The target was a bacterial endonuclease.

Target sequence: MKEFIEKSNQAAAAYLNRRGYEIVEQPWEDDIDSPVSIVAQDEDALVFVSVAARRNSDSFPPEHVNQEELEGFAISWLKDNRDHADCAIRFDRIGLLLISPDRALIRHHVNAWGSCV

Starting minibinder sequence: QRELSPEEKRENLREADRIIRNNPSVPKPPSGMSDEEVIEAYRQKLKAQKEIYKELGYESLSYTEEEEIRISQ

Predicted complex (target, then binder):
């Protein structure tokens, strides 16, 4: 269980790096139950990324998140990391589905709340 | 005019984020504020960002990307 979650978070960070994101912090390393697993920068946005992973299933993890919890995390993080005050604040979701011992599918929901009016 | 490509959606989002970052009316809490003041300032920033997203009128600022990867042992 713990090893699967750790490898999933590591894979998510590597994916974000390949997509040009700069990894700022990985809160999952200090608290595996952190609502935000990765803090990254994508140009003008500071991005708070929640990660969920699933194995032994045909479907991705549930996409539902506790928005108040994620916003609370972000605000607290920014309070303690004040050199990012000008960045836009963005929330992404990464779902990871293990399809074999060494292969997985990533589904990245970019700006998961930004399309809602 | 119809369905935007993933690249067009990404460019729209990056433009929106740049507009937010460079907007003087969006709060940028100074380092000297108390914890309570900074927290409230960031709540107001999130509110302002949501309004800017609405004003820009892009069809969607959210999108999904998929990739198959190898997980190293």
């Amino acid at each position: 269980m713990k090893e699967f979650i750790e490898k999933s978070n590591q894979a998510a960070a590597a994916y974000l790096n390949r997509r040009g994101y700069e990894i700022v912090e990985q809160p999952w390393e200090d608290d595996i139950d952190s609502p935000v697993s990765i803090v990254a920068q994508d140009e003008d946005a500071l991005v708070f990324v929640s990660v969920a992973a699933r194995r032994n299933s045909d479907s991705f993890p549930p996409e539902h998140v506790n928005q108040e919890e994620l916003e609370g995390f972000a605000i607290s993080w920014l309070k303690d990391n004040r050199d990012h005050a000008d960045c836009a604040i963005r929330f992404d979701r990464i779902g990871l589905l293990l399809i074999s011992p060494d292969r997985a599918l990533i589904r990245h929901h970019v700006n998961a709340w930004g399309s809602c009016v | 005019q119809r369905e935007l490509s993933p690249e067009e959606k990404r460019e729209n989002l990056r433009e929106a984020d740049r507009i937010i970052r460079n907007n003087p009316s969006v709060p940028k809490p100074p380092s000297g504020m108390s914890d309570e003041e900074v927290i409230e300032a960031y709540r107001q920033k999130l509110k302002a960002q949501k309004e800017i997203y609405k004003e820009l009128g892009y069809e969607s600022l959210s999108y999904t990307e998929e990739e198959e990867i190898r997980i190293s042992q």

All structures and effects on binding described here were computed, not measured.

The first step put glutamate in place of the binder's Arg21 and aspartate in place of Glu68, and the variant was predicted to bind about as tightly as the starting design. Arg21 had formed salt bridges with target Asp44 and Asp86, whereas glutamate set a like charge beside Asp44. Asp68 kept the contacts with target Arg103 and Leu105. A new salt bridge from binder Lys45 to target Asp86 may have offset the loss. The starting design remained the template, the best design so far and the basis for the next mutation.

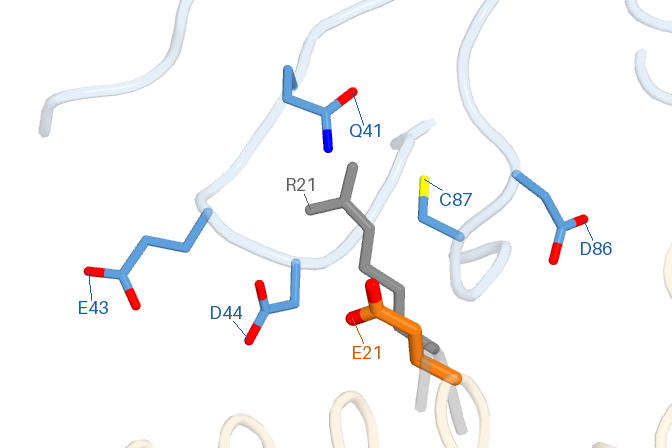
Glutamate in place of Arg21 near target Asp44, Asp86 and Cys87, with the old side chain gray, the new one orange and target residues blue. In every panel, a dashed line is a polar contact in that particular model; the text follows the consensus of the predictions, so the two can differ.

Predicted binding was greatly impaired with serine in place of Asp17 and histidine in place of Leu46. Asp17 had paired with target Arg90 and lain against Asp44, Ala45 and Ala88, while Leu46 had rested on target Glu71, Ile75 and Ile89. Neither replacement held a steady contact. Polar histidine plausibly suited the two isoleucines poorly, but the two mutations' effects could not be separated. Both were dropped.

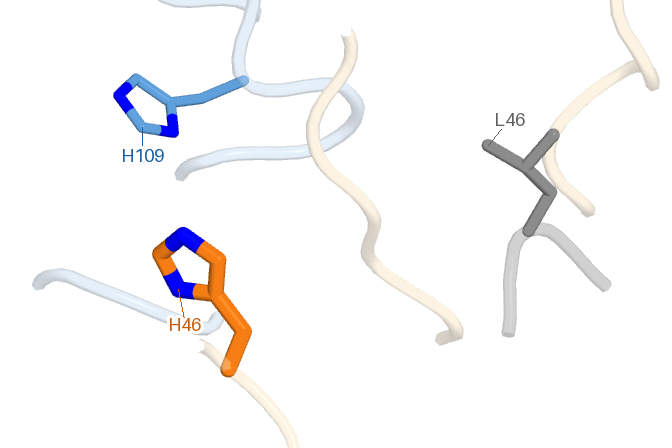
Histidine in place of Leu46 near target His109, with the old binder laid onto the new pose.

With proline in place of Ser72, modelled binding got better. Both residues only grazed target Lys7, and binder Asp17 lost its salt bridge to target Arg90, so the contacts did not explain the gain. Proline restricts the backbone and may have steadied the loop following the binder's strand. This variant became the template.

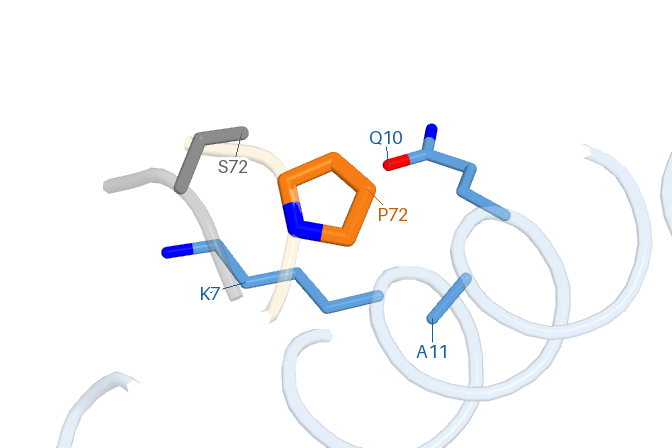
Proline in place of Ser72, beside target Lys7, Gln10 and Ala11.

Given isoleucine in place of Lys28, the binder was predicted to hold the target more loosely. Either side chain at this loop position lay against target Ala85 and Asp86, but isoleucine removed a positive charge near the aspartate. Binder Ser31 also lost its contacts with target Arg82. Either change may have mattered, and lysine stayed.

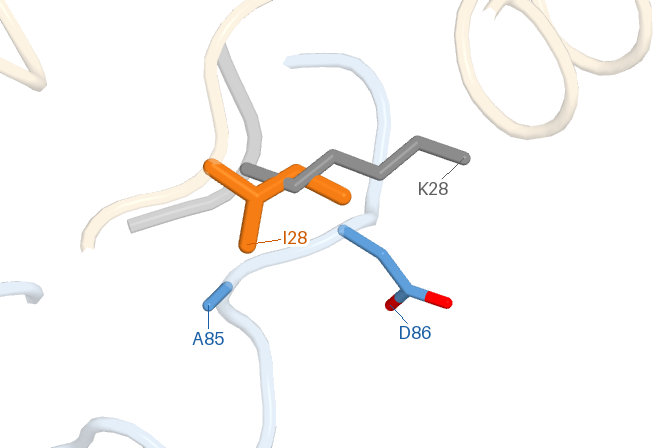
Isoleucine in place of Lys28, beside target Ala85 and Asp86.

Computed binding was impaired by phenylalanine in place of Val38. From the second helix, valine had touched target Lys79 and Arg82, and the ring reached Leu78 and Ala85 as well. However, binder Lys28 and Ser31 lost their packing against target Asp86 and Arg82, respectively, suggesting that the extra bulk disturbed the neighboring loop. The template kept valine.

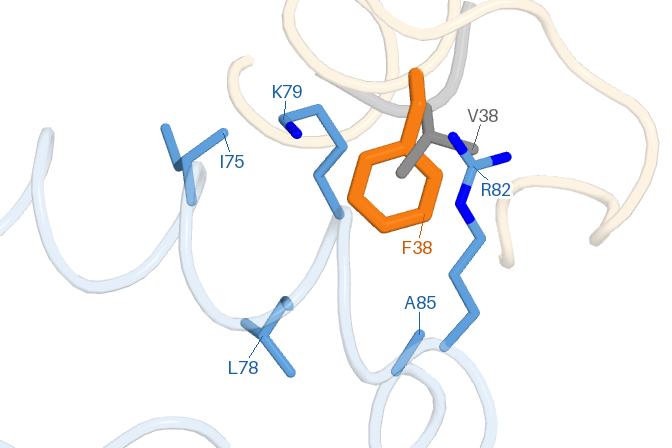
Phenylalanine in place of Val38, among target Leu78, Lys79, Arg82 and Ala85.

When it came to tyrosine in place of Lys45, predicted binding got worse. Lysine, also on the second helix, had hydrogen-bonded to the backbone of target Ala85 and Cys87 while resting on Ile89. Tyrosine kept the latter two contacts but lost the bond to Ala85, perhaps because a hydroxyl on a rigid ring could not serve both backbone sites. It was not retained.

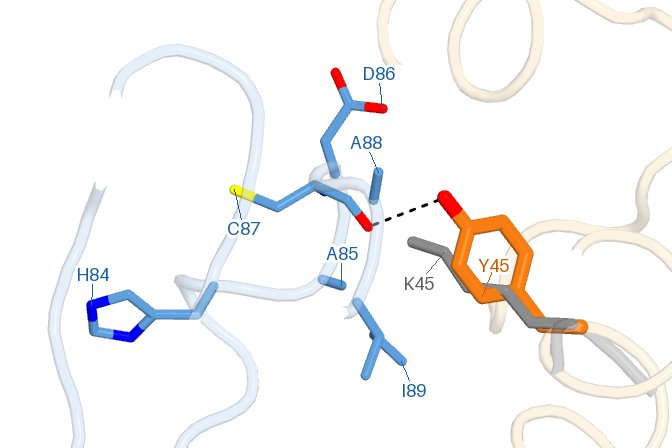
Tyrosine in place of Lys45, near target Ala85, Cys87 and Ile89.

A binder with phenylalanine in place of Tyr63 was expected to bind more loosely than the template. Both residues lay against target Val110 and paired with its backbone from the binder's strand. These unchanged contacts left the cost of removing the hydroxyl unexplained, and tyrosine stayed.

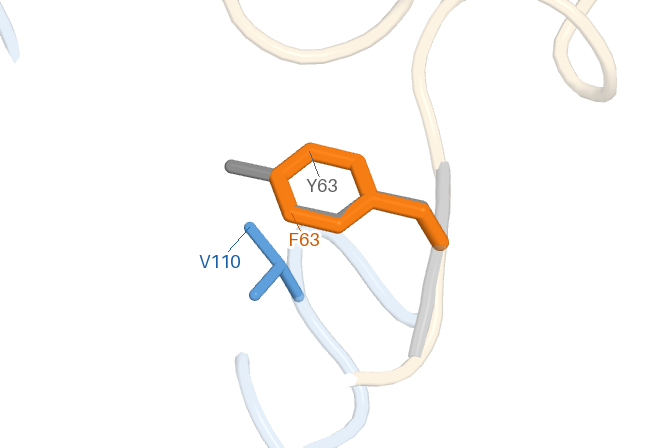
Phenylalanine in place of Tyr63, beside target Val110.

Modelled binding was impaired by glutamate in place of Arg21, this time made alone. The salt bridges from the first helix to target Asp44 and Asp86 again gave way to a like charge near Asp44, probably a poor match for this acidic patch. The first step had tolerated the same mutation, but with Asp68 and without Pro72 in the binder, so its cost appeared to depend on context. Arginine was kept.

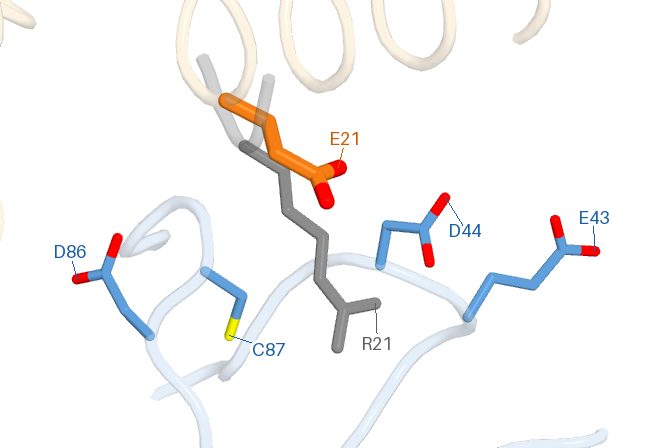
Glutamate in place of Arg21, near target Glu43, Asp44 and Asp86.

With leucine in place of Met33 and glycine in place of Glu67, predicted binding got better. Leucine preserved the loop's backbone hydrogen bond to target Arg82. Glycine kept the strand paired with target Ile106 but gave up contact with Tyr15 and salt bridges to Arg18 and Arg19. Elsewhere, binder Asp17 regained its bridge to target Arg90. The contacts offered no clear cause for the gain, and neither mutation could be credited alone. Both entered the template.

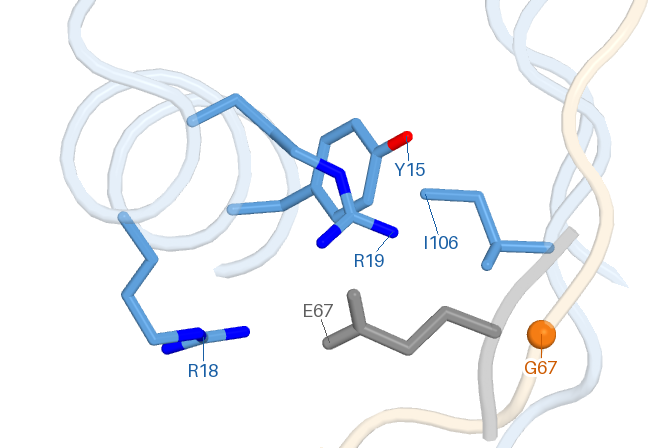
Glycine in place of Glu67, near target Tyr15, Arg18, Arg19 and Ile106.

The next step put valine in place of Ser60, and the variant was computed to bind much like the template. Serine had shared a backbone hydrogen bond with target Trp113, whereas valine made no lasting contact. That loop bond apparently contributed little, and the template was left as it was.

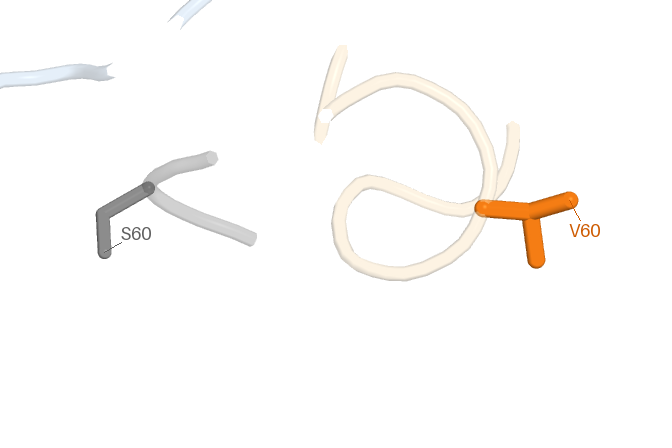
Valine in place of Ser60, with the old binder laid onto the new pose and no target residue near enough to draw.

Predicted binding was improved by isoleucine in place of Asp17. On the first helix, aspartate had touched target Ala45 and bridged to Arg90, but it had also sat near the like charge of Asp42. Isoleucine settled against target Asp44 and Ala88, while binder Lys28 gained a salt bridge to target Asp86. Shedding the charge while supplying nonpolar bulk probably helped, since the small serine tried earlier had found no steady contact. Isoleucine was carried forward.

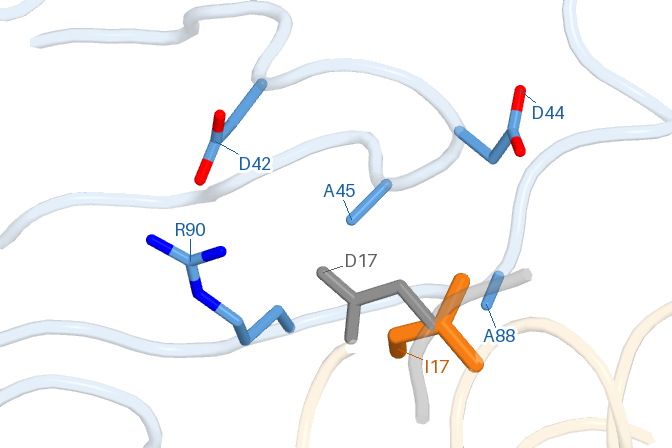
Isoleucine in place of Asp17, among target Asp42, Asp44, Ala45, Ala88 and Arg90.

With arginine in place of Lys45, the binder was modelled as binding more loosely. Arginine preserved the charge and the hydrogen bonds to the backbone of target Ala85 and Cys87, yet no longer rested on Ile89. Binder Ser31 also let go of target Arg82. The site seemed to depend on lysine's shape as well as its charge, and the template was unchanged.

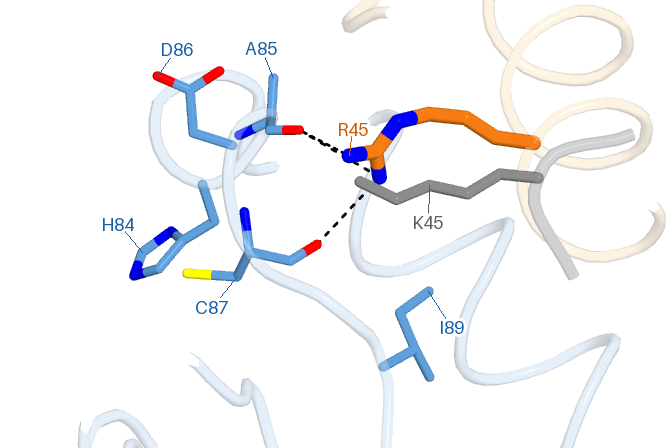
Arginine in place of Lys45, near target Ala85, Cys87 and Ile89.

Computed binding was severely impaired with phenylalanine in place of Tyr63 and alanine in place of Ile71. In the template, Tyr63 lay on target Val110, and Ile71 nestled among target Leu98, Asp102, Arg103 and Ala104. The variant could not be placed reliably on the target, so its contacts were unknown. Phenylalanine had already been unfavorable alone, and trimming Ile71 may have removed an anchor just beyond the strand. Neither was kept.

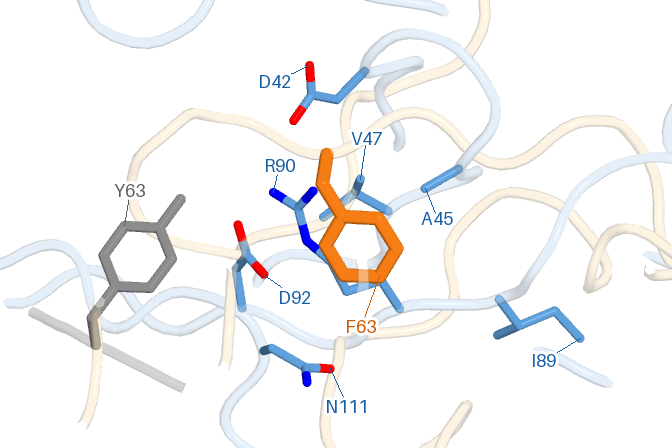
Phenylalanine in place of Tyr63, with the variant laid onto the earlier design's pose and target Ile89, Arg90 and Asn111 among the residues drawn.

As for leucine in place of Glu65, predicted binding stayed about where it was. The salt bridge to target Arg19 disappeared, the backbone pairing with His108 survived, and binder Ile69 gained contact with target Tyr15. As at binder position 67, the bridge looked dispensable while the strand stayed paired. The template kept glutamate.

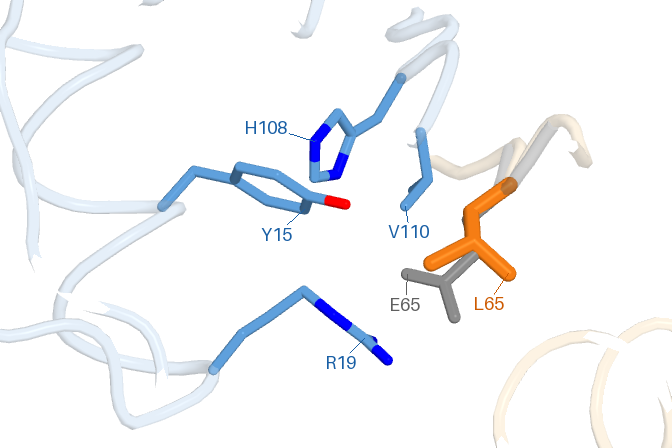
Leucine in place of Glu65, near target Tyr15, Arg19, His108 and Val110.

Given glutamate in place of Val38 and histidine in place of Ile71, the binder was predicted to bind far more loosely. Glutamate still touched target Lys79 and exchanged packing on Arg82 for a salt bridge. Histidine kept the backbone bond to target Asp102 but none of isoleucine's packing, including that on Leu98 and Ala104. Lost nonpolar contact at either site could have been responsible, and both mutations were discarded.

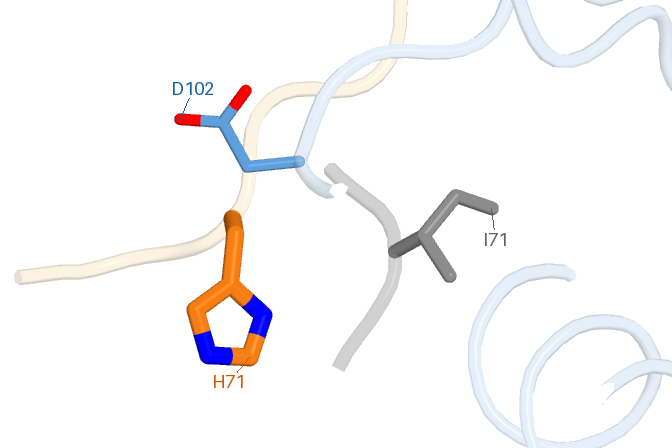
Histidine in place of Ile71 beside target Asp102, with the old binder laid onto the new pose.

Modelled binding was greatly impaired by alanine in place of Tyr42. Tyrosine had reached from the second helix across target Ile75, Leu78 and Ile89. Alanine still touched the first two but fell short of Ile89, and binder Ser31 lost its hold on target Arg82. This single mutation suggested that the hydrophobic patch needed a large side chain to cover it. Tyrosine stayed.

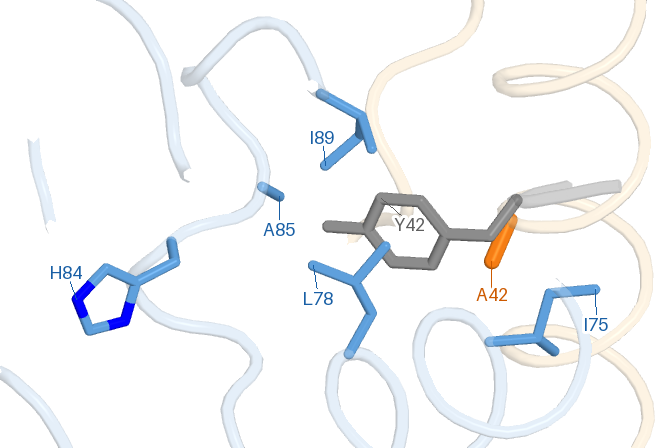
Alanine in place of Tyr42, facing target Ile75, Leu78 and Ile89.

When it came to leucine in place of Lys28 and valine in place of Arg43, predicted binding got much worse. Leucine stayed against target Ala85 but lost lysine's packing and salt bridge with Asp86. Valine hardly reached target Ile75, on which arginine had rested. The result echoed the earlier nonpolar replacement of Lys28, although each mutation's share was unknown. Neither was carried forward.

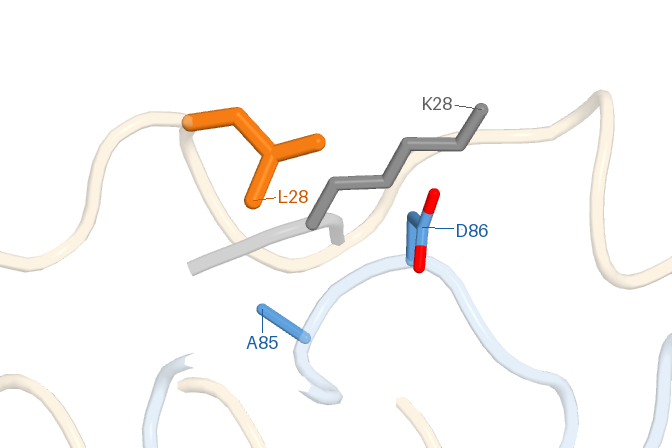
Leucine in place of Lys28 near target Ala85 and Asp86, with the old binder laid onto the new pose.

A binder with tryptophan in place of both Lys45 and Gln73 was expected to bind far more loosely. Trp45 lay against target Leu78, Ala85 and Ile89 but lacked lysine's hydrogen bonds to the backbone. At the binder's end, Trp73 kept the bond to target Pro101 and leaned on Phe4 and Lys7, giving up a hydrogen bond to Lys7 and contact with Asp102. Earlier steps made position 45 the likelier cause, without isolating it here. Both were dropped.

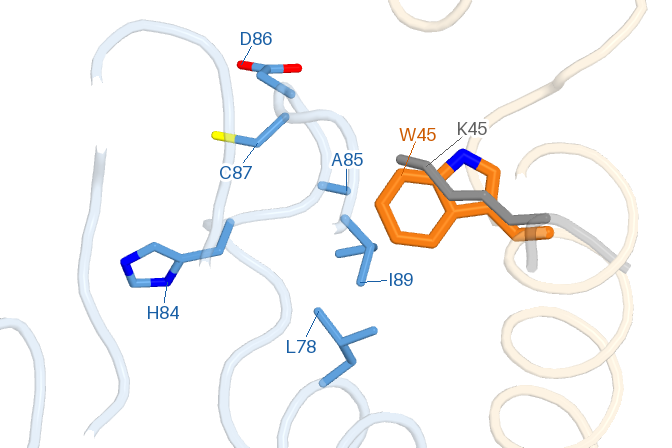
Tryptophan in place of Lys45, among target Leu78, Ala85, Cys87 and Ile89.

The best design overall carried isoleucine in place of Asp17, leucine in place of Met33, glycine in place of Glu67 and proline in place of Ser72. It was predicted to bind far better than the starting design, with a confidently modelled interface.

Final sequence: QRELSPEEKRENLREAIRIIRNNPSVPKPPSGLSDEEVIEAYRQKLKAQKEIYKELGYESLSYTEEGEIRIPQ

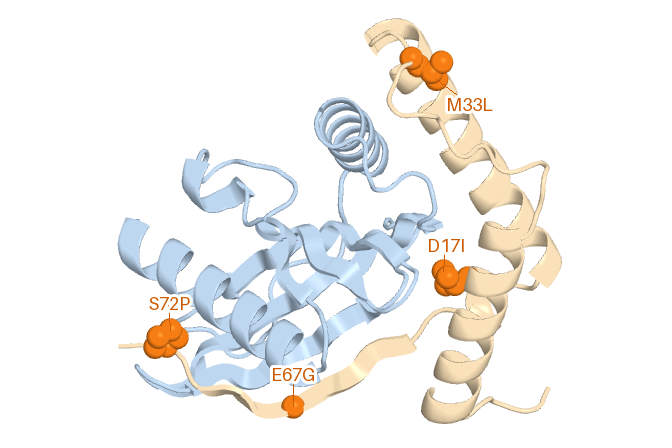
The whole final complex, with the target pale blue, the binder pale orange and the side chains that differ from the start as orange spheres.

On the binder's second helix, the predictions favored large side chains over target Ile75, Leu78 and Ile89, supplied by Tyr42 with Leu46 alongside. Compact valine suited binder position 38 better than phenylalanine. At position 45, only lysine among the residues tried both bonded to the backbone of target Ala85 and Cys87 and rested on Ile89. Near target Asp44 and Asp86, the predictions favored positive charge at binder positions 21 and 28, with nonpolar isoleucine at 17. Many variants with weaker predicted binding also lost contact between binder Ser31 and target Arg82, though no step tested that link directly.

Along the binder's strand, the favored arrangement was backbone pairing with the target from Asp102 to Val110, with tyrosine at binder position 63, proline at 72 and probably a substantial nonpolar side chain at 71. Salt bridges to target Arg18 and Arg19 appeared optional. The changes to avoid, by these predictions, were shrinking the binder's Tyr42, replacing Lys45, adding bulk at 38 and removing positive charge beside the target's acidic loops. Histidine at binder position 46 or 71 and alanine at 71 also looked unfavorable, though only on the evidence of paired mutations.